# Antibody substitutions at a helical site on an Aeribacillus CBS domain-containing protein

A glutamate projects from a helix of the target, a CBS domain-containing protein from Aeribacillus, placing a negative charge among small, nonpolar alanines. More acidic residues lie to one side of it, and a cluster of histidines lies to the other. This review follows variants of an antibody Fv modelled against that surface. All structures and binding outcomes described here were predicted by computation, and none was measured.

Target sequence: MKKVKEIMSTNCIFCTPLENVFEAAVKMKESNADAVLIVENDQLAGIITDRDLVTKGIAEKRPGSTKITDVMNGDVVTITPDASAEDAAEMLAAHHIHHLPVVEDGKVVGIITERCFT

Starting design: VH: EVQLVQSGAEVKKPGASVKVSCKASGYTDTSAIDHWVRQAPGQGLEWIGGIVVRFSVPKYRQKFQGRVTMTADTSTSTVYMELSSLRSEDTAVYYCARQIYPEGRLSPSYYLDVWGQGTLVTVSS VL: DVQVTQSPSSLSASVGDRVTITCRSSQSLLNKHGINYLSWYLHKPGKAPQLLIYEASNRASGVPDRFSGSGSGTDFTLTISSLQPEDFATYYCMQGLSRPFTFGQGTKVEIK

Backbone model:
């Protein structure tokens, strides 16, 4: 029975709320990442995925200068590093998400993705 | 439209094992969670456990822990439930049921949308 | 475990009657987004259970208008506004808030 901390990725990519959609997209491109976590005052404020950039950005005719907070998902589902891998799998499926931030003591310590289960 | 088709009835002796299959046809959603529910004669419905099909990751009701194994074979769109060390009180109709989650909801729905036809397992000495 | 209790255990009614079945949970089933994790099922002998109501009050696709669900938190009701001959069945509520998921004991509706 594996724990989240044993399978999670620690390669997390961050933006602040003061950045825009273009800057988030550049970080995704440069890091070969499909999601960016928005952090303010060391607290997780949201998540933005490449799908969000397409559906909430481009599809809404929003320019790259759009505030990241206008596009991000602010009600972020999270899990703790001591939780089971089974709980993480269920959360990904039940919430229909592909990126599950791992949070301990208010701080992001990792991320669970599809690759964590292969 | 998803349909769940289960394997046929089984008669087993105490101490044996039974493996029931549940094949999904039509629309197949790998983000589904498949559940197993049974009904013993004269009794209500009892949840046994579920499996996250996408990852083949099961979660079992505590009273079945150690006797039940759930697996998924995505190449055939089939999930399996195996129950071992059978007792007479395990005589029941066993159902698979699928929980399908629409994308984009802030909170998932927890209800059993699609059900298989049921599989009667009889345990007799 | 979260327990759900149905009432009554059985009832007899005539075609056209209004039927009410209640389900009470040992804990609130209301989440932080205002969703109640309570669903209702119809079960006839020899057939698979059928989803009637999800999230306390939403009718599943293809379910007739005479079926309605209400309630929130710990107290929930299934109402059949005008009982039909095909409504003879056993009805179950289920809580989906926490594992193990649990069903009520069932309510057998007999048509007389």
């Amino acid at each position: 029975m594996k724990k989240v901390k044993e399978i999670m990725s620690t390669n997390c990519i961050f933006c602040t709320p003061l950045e825009n959609v273009f800057e988030a997209a550049v970080k995704m491109k440069e890091s070969n990442a499909d999601a960016v976590l928005i952090v303010e005052n060391d607290q997780l404020a949201g998540i933005i995925t490449d799908r969000d950039l397409v559906t909430k950005g481009i599809a809404e005719k929003r320019p790259g200068s759009t505030k990241i907070t206008d596009v991000m998902n602010g009600d972020v589902v999270t899990i703790t590093p001591d939780a089971s891998a089974e709980d993480a799998a269920e959360m990904l499926a039940a919430h229909h998400i592909h990126h599950l931030p791992v949070v301990e003591d208010g701080k992001v310590v990792g991320i669970i993705t599809e690759r964590c289960f292969t | 439209e998803v349909q769940l088709v289960q394997s046929g009835a089984e008669v087993k002796k105490p101490g044996a094992s039974v493996k029931v299959s549940c094949k999904a046809s039509g629309y197949t959603d790998t983000s589904a969670i498949d559940h197993w529910v049974r009904q013993a004669p004269g009794q209500g419905l009892e949840w046994i456990g579920g499996i996250v099909v996408r990852f083949s990751v099961p979660k079992y009701r505590q009273k079945f822990q150690g006797r039940v194994t759930m697996t998924a074979d995505t190449s055939t769109s089939t999930v399996y439930m195996e129950l071992s060390s059978l007792r007479s009180e395990d005589t029941a109709v066993y159902y698979c049921a699928r929980q399908i989650y629409p994308e984009g909801r802030l909170s998932p729905s927890y209800y059993l949308d699609v059900w298989g036809q049921g599989t009667l397992v009889t345990v007799s000495s | 475990d979260v327990q759900v209790t149905q009432s009554p255990s059985s009832l007899s009614a005539s075609v056209g009657d209004r039927v009410t079945i209640t389900c009470r949970s040992s804990q609130s089933l209301l989440n932080k987004h205002g969703i109640n994790y309570l669903s209702w099922y119809l079960h006839k002998p020899g057939k698979a259970p059928q989803l009637l109501i999800y999230e306390a009050s939403n009718r599943a696709s293809g379910v007739p208008d005479r079926f309605s669900g209400s309630g929130s938190g710990t107290d929930f009701t299934l109402t059949i506004s005008s009982l039909q001959p095909e409504d003879f069945a056993t009805y179950y509520c289920m809580q989906g808030l926490s594992r193990p998921f649990t069903f009520g004991q069932g309510t057998k509706v007999e048509i007389k």

HC and LC mark residues of the antibody's heavy and light chains, and residues without either label belong to the target. Numbering runs sequentially along each chain and follows no antibody scheme.

In the starting model, that glutamate, Glu90, formed a salt bridge with LC Arg99, while Asp87 paired with HC Lys59. HC Ile33, HC Val52, HC Phe55 and HC Val57 lay against the helix, and CDR-H3 covered its end around Ala94. HC Arg54 reached past the helix to Ile97, His98 and Glu114.

## CDR-H2 and the surroundings of Glu90

The first design combined HC S31D, R54Y and P58L and ranked lower than the start. HC Arg54 had hydrogen-bonded to His98 and the Ile97 backbone and formed a salt bridge with Glu114, whereas the other two positions only grazed the target. Tyrosine cannot supply that charge, a plausible cost, but the variant could not be placed reliably and the substitutions were not separated.

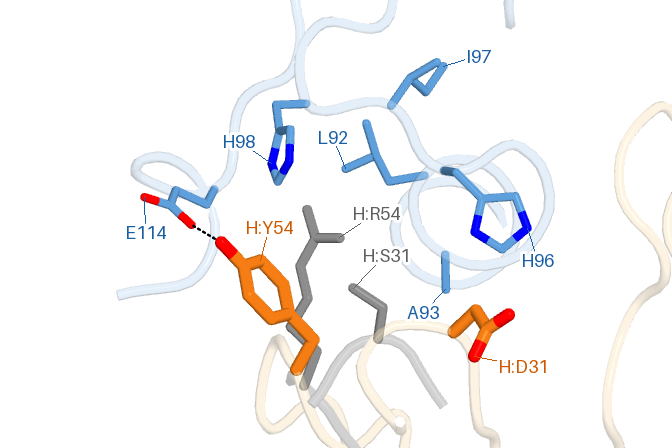
HC R54Y and S31D near Leu92, Ala93, His96, Ile97, His98 and Glu114, with old side chains gray, new ones orange and target residues blue. These views use one predicted model apiece and draw its polar contacts as dashes; the text goes by what most predictions agree on, which may be fewer bonds.

With HC I33V, R54N and E103V, the design ranked lower than the start, which remained the current lead. HC Ile33 had rested on Glu90 and Ala93, and HC Glu103 on His96. Asparagine is neutral and probably too short to span the arginine's partners, although no dependable binding geometry emerged to show which change mattered.

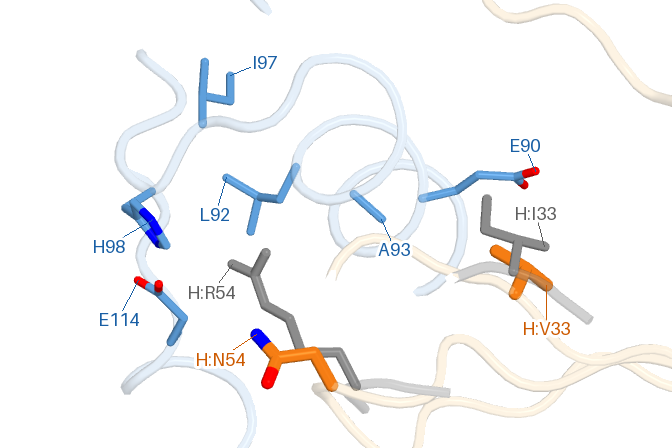
HC R54N and I33V with Glu90, Ala93, Ile97, His98 and Glu114.

LC R99A, made alone, ranked lower. Alanine cannot form the salt bridge that the arginine made with Glu90, and the variant's position on the target was uncertain. The result suggested that pairing this exposed carboxylate with a positive charge contributed to predicted binding.

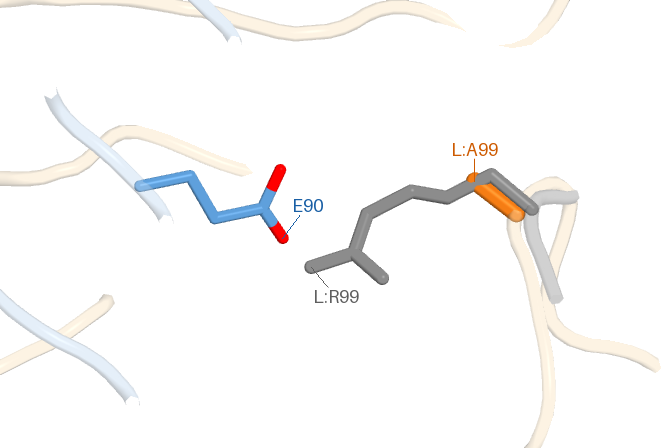
LC R99A beside Glu90, with the variant superimposed on the earlier design's pose.

The HC V52H design ranked far lower. Valine had fitted against Ala89 and Glu90, close to the helix. A larger, more polar imidazole may not fit that space, but without a reliable model of the variant complex, crowding remained an inference.

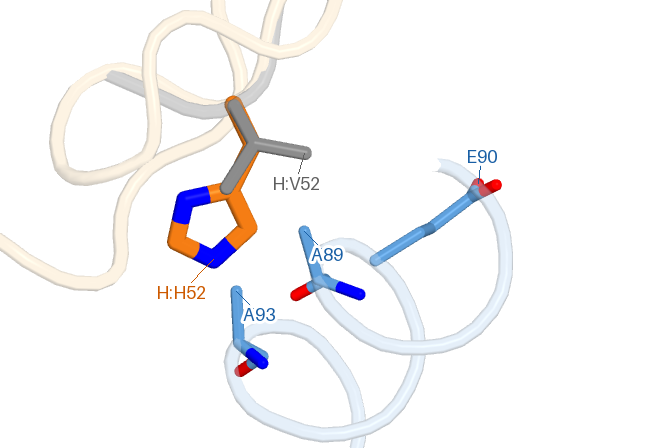
HC V52H near Ala89, Glu90 and Ala93, with the variant overlaid on the earlier design's pose.

Together, HC V52I, E103D and P108Y ranked lower. The original residues had met Ala89 and Glu90, His96, and Ala94 and His95, respectively. Isoleucine and tyrosine both add bulk where the antibody already touched the helix, and aspartate shortens the reach toward His96. Any of these could have contributed, and the prediction gave no trustworthy arrangement.

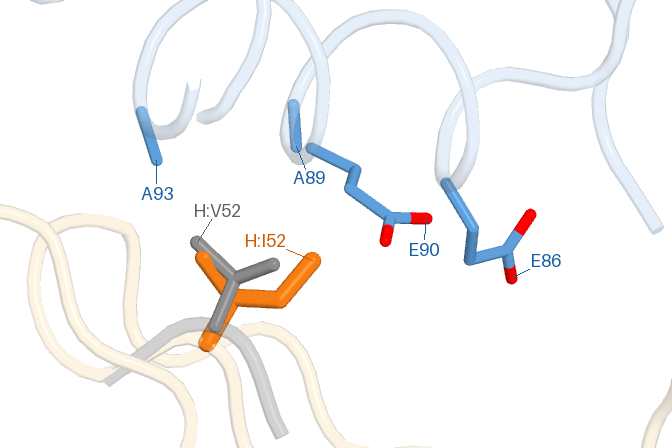
HC V52I with Glu86, Ala89, Glu90 and Ala93.

## The helix end and His96

HC S31N ranked far higher and became the current lead. Serine had only brushed Ala93 and His96, whereas asparagine packed against both and hydrogen-bonded to His96. Its longer side chain apparently closed a gap while offering a polar group suited to the histidine ring.

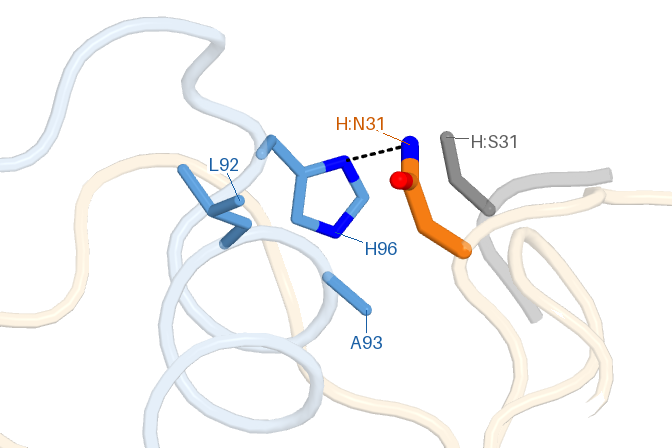
HC S31N beside Leu92, Ala93 and His96.

Adding HC I33M, R54L and R105N to that lead gave a design that ranked lower. Methionine kept the packing on Glu90, but leucine lost the arginine's hydrogen bonds to His98 and the Leu92 and Ile97 backbones, along with the Glu114 salt bridge. HC Asn105 gave up a marginal touch on His95. HC Asn31 also shifted, exchanging its Ala93 packing and His96 hydrogen bond for a bond to the Ala93 backbone. Loss of the HC Arg54 network seemed the likeliest cause, though it was not isolated.

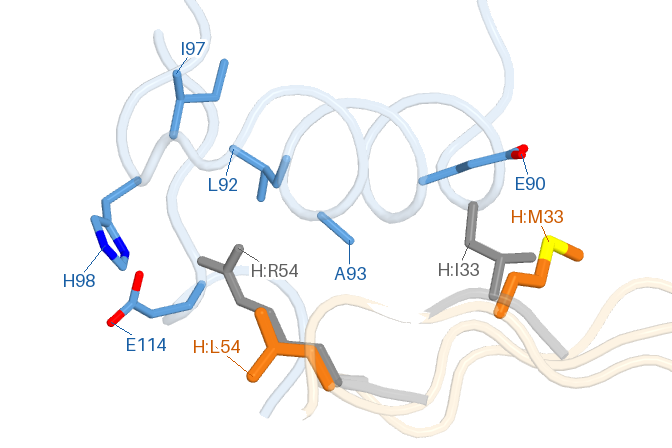
HC R54L and I33M with Glu90, Leu92, Ile97, His98 and Glu114.

HC P102N ranked lower than the current lead. Proline had scarcely reached His96, and asparagine made no lasting contact. Next door, HC Tyr101 traded its backbone hydrogen bond to His96 for packing, while HC Tyr110 lost its packing on Glu90 and HC Ile33 gained Ala93 and Ala94. In this background, the proline may have mattered through the shape of the loop.

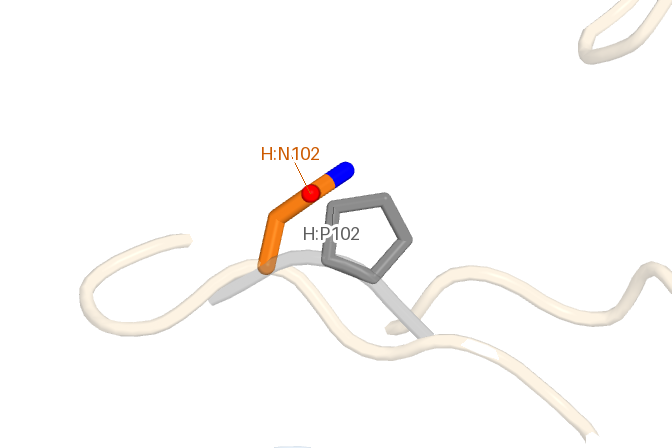
HC P102N, with no target residue near enough to be drawn.

The design carrying HC Y101F ranked far higher and took over as the current lead, retaining HC S31N. Phenylalanine kept the Ala94 packing and the backbone hydrogen bond to His96, and it added packing on Ala93. Elsewhere, HC Lys59 gained a salt bridge to Glu90. Removing the hydroxyl probably let the ring settle more comfortably on the alanine methyl groups, which offer it no polar partner.

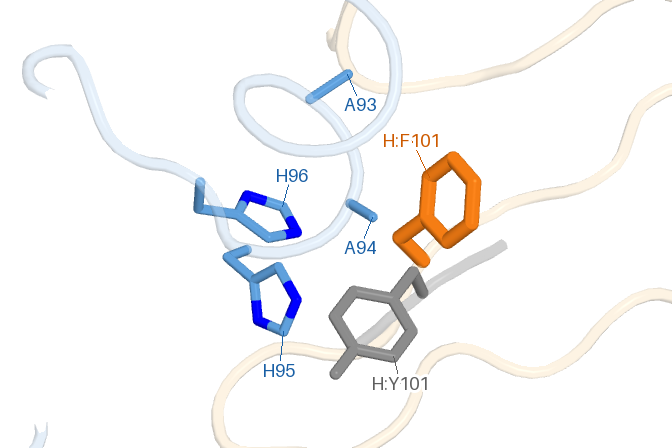
HC Y101F with Ala93, Ala94, His95 and His96.

HC P102V ranked about level with the new lead and was not kept. Valine skimmed Ala94 as well as His96. HC Arg54 gained packing on Leu92 while HC Val52 lost it on Ala89, a small rearrangement with no evident net effect.

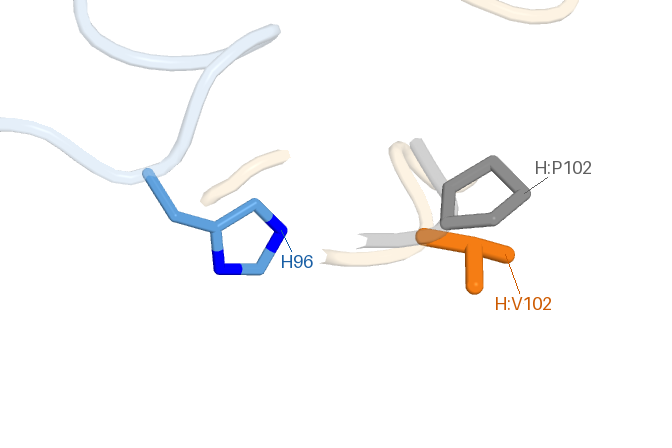
HC P102V beside His96.

## Charged contacts and the CDR-H3 loop

The combination of HC R54N, K59G and P108L ranked far lower. HC Asn54 only grazed Ala93 in place of the arginine's polar network, and glycine removed the lysine's salt bridges to Asp87 and Glu90 and most of its contact with Glu86. HC Leu108 kept Ala94 and added His95, while LC Arg99 picked up salt bridges to Glu86 and Asp87. Those gains apparently could not offset removing two positive charges from an acidic site.

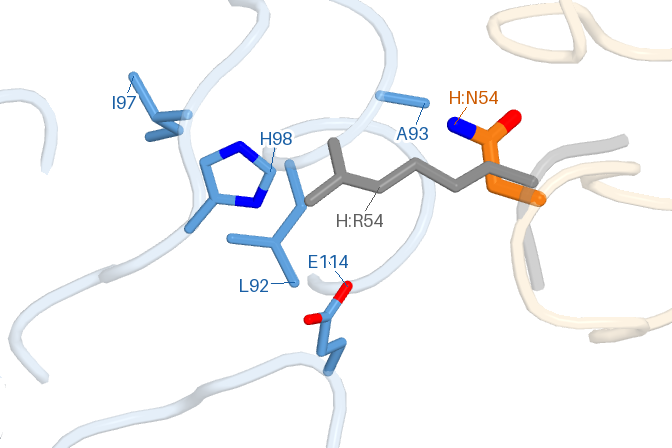
HC R54N with Leu92, Ala93, Ile97, His98 and Glu114.

HC P102N, now made alongside HC Phe101, left the ranking essentially unchanged and was not carried forward. Asparagine lightly touched Ala94 and His96, and HC Val52 lost its Ala89 packing. This time the neighboring backbone hydrogen bond to His96 survived, which may explain why the same substitution had been costly only in the earlier background.

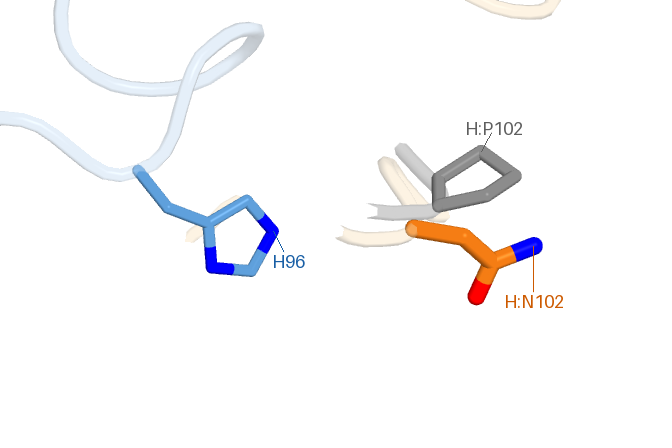
HC P102N beside His96.

A design with HC A32H, E103K and Y110R ranked higher, and all three substitutions passed into the current lead. HC Arg110 replaced the tyrosine's hydrogen bond to Glu90 with salt bridges to Asp87 and Glu90. HC His32 just reached Ala93, where alanine had made no stable contact, and HC Lys103 lost the glutamate's packing on His96.

The surroundings of Glu90 reorganized as well. HC Gln99 gained a hydrogen bond to it, and HC Phe101 and HC Pro108 packed against it, while HC Val52 withdrew from it and HC Lys59 lost its salt bridges. Charge pairing by the new arginine was an attractive explanation, but no variant separated it from the other two substitutions.

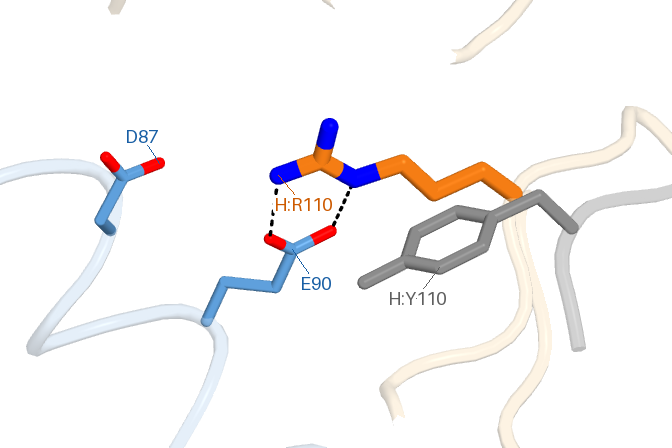
HC Y110R with Asp87 and Glu90.

## CDR-H1 beside His96

HC D29L ranked far lower than the current lead. Aspartate had made only glancing contact with His96, leucine made none that persisted, and HC Asn31 lost its packing on Ala93. These modest changes did not fully explain so large a drop. The aspartate may have helped to hold CDR-H1 in shape.

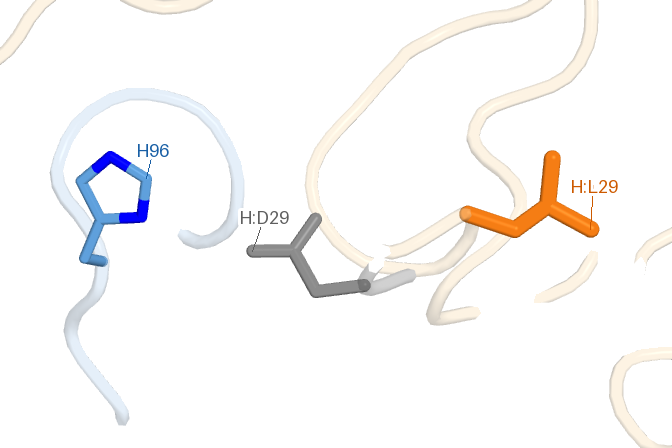
HC D29L near His96.

With HC N31I, the design ranked far lower. Isoleucine packed on Ala93 and His96 just as asparagine had, although HC Arg54 lost its hydrogen bond to the Leu92 backbone. The asparagine's earlier hydrogen bond to His96 was already absent from the current lead, so its loss could not be the reason. Taken with the serine result, this suggested a need for both the reach and the polarity of asparagine.

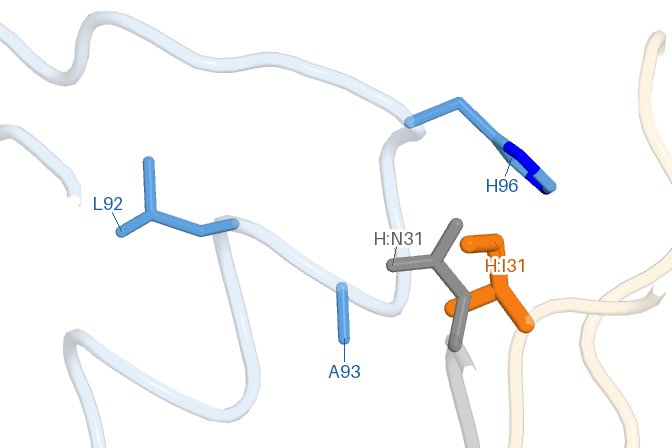
HC N31I with Leu92, Ala93 and His96.

## The Phe117 and His95 edges

HC F55W ranked lower. Tryptophan met the same residues as phenylalanine: Ala89, Leu92, Glu114 and Phe117. However, the adjacent HC Arg54 lost its hydrogen bonds to the Leu92 and Ile97 backbones and its salt bridge to Glu114. The larger ring probably displaced the arginine while keeping its own contacts.

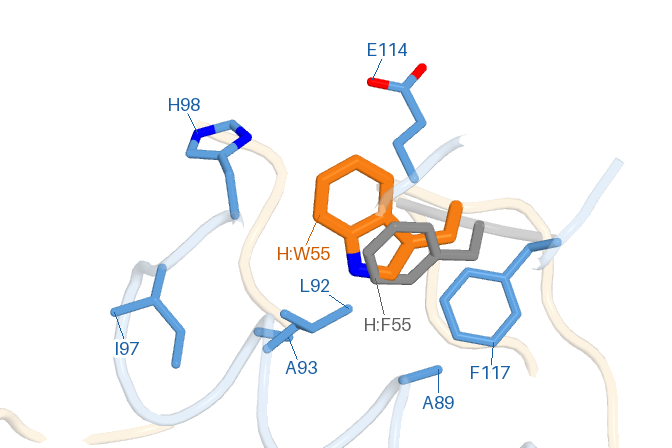
HC F55W among Ala89, Leu92, Ile97, His98, Glu114 and Phe117.

HC R105N ranked on a par with the current lead, which stayed in place. Both side chains made only fleeting contact with His95, consistent with a peripheral position where the positive charge had no acidic partner on the target.

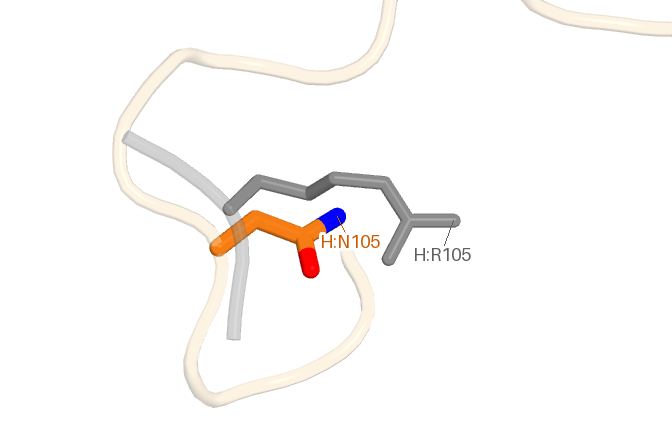
HC R105N, with no target residue within drawing range.

## The whole interface

The best design overall carried HC S31N, A32H, Y101F, E103K and Y110R, with the light chain unchanged. It ranked far higher than the start, and its interface was predicted with confidence.

Final design: VH: EVQLVQSGAEVKKPGASVKVSCKASGYTDTNHIDHWVRQAPGQGLEWIGGIVVRFSVPKYRQKFQGRVTMTADTSTSTVYMELSSLRSEDTAVYYCARQIFPKGRLSPSRYLDVWGQGTLVTVSS VL: DVQVTQSPSSLSASVGDRVTITCRSSQSLLNKHGINYLSWYLHKPGKAPQLLIYEASNRASGVPDRFSGSGSGTDFTLTISSLQPEDFATYYCMQGLSRPFTFGQGTKVEIK

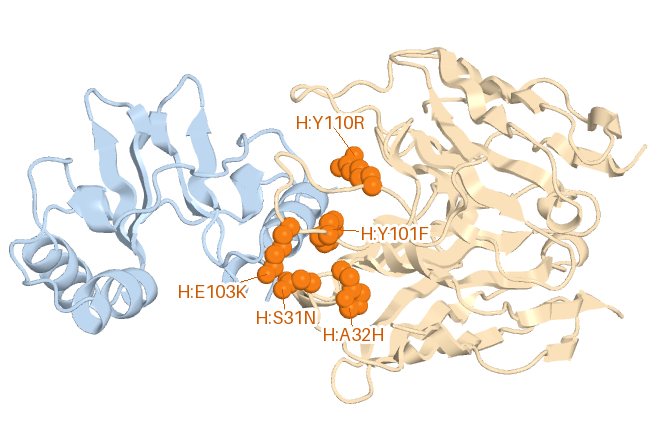
The final complex, with the target pale blue, the antibody pale orange and side chains that differ from the start shown as orange spheres.

The predictions favored long, positively charged side chains facing the target's carboxylates. HC Arg110 and LC Arg99 both paired with Asp87 and Glu90, while HC Arg54 linked Glu114 with His98 and the nearby backbone. Every design that replaced HC Arg54 ranked lower, although each also carried other substitutions.

Along the helix, the predictions favored nonpolar side chains of closely matched size: phenylalanine at HC 101 over Ala93 and Ala94, phenylalanine at HC 55 against Leu92 and Phe117, and a compact valine at HC 52 beside Ala89. Near His96, they preferred asparagine at HC 31 and aspartate at HC 29. HC 105 tolerated asparagine, and HC 102 accepted valine or asparagine once HC Phe101 was present.

The changes to avoid, as modelled, were extra bulk at HC 52 or HC 55, aliphatic replacements at HC 29 or HC 31, and removal of the positive charges that met Asp87, Glu90 and Glu114.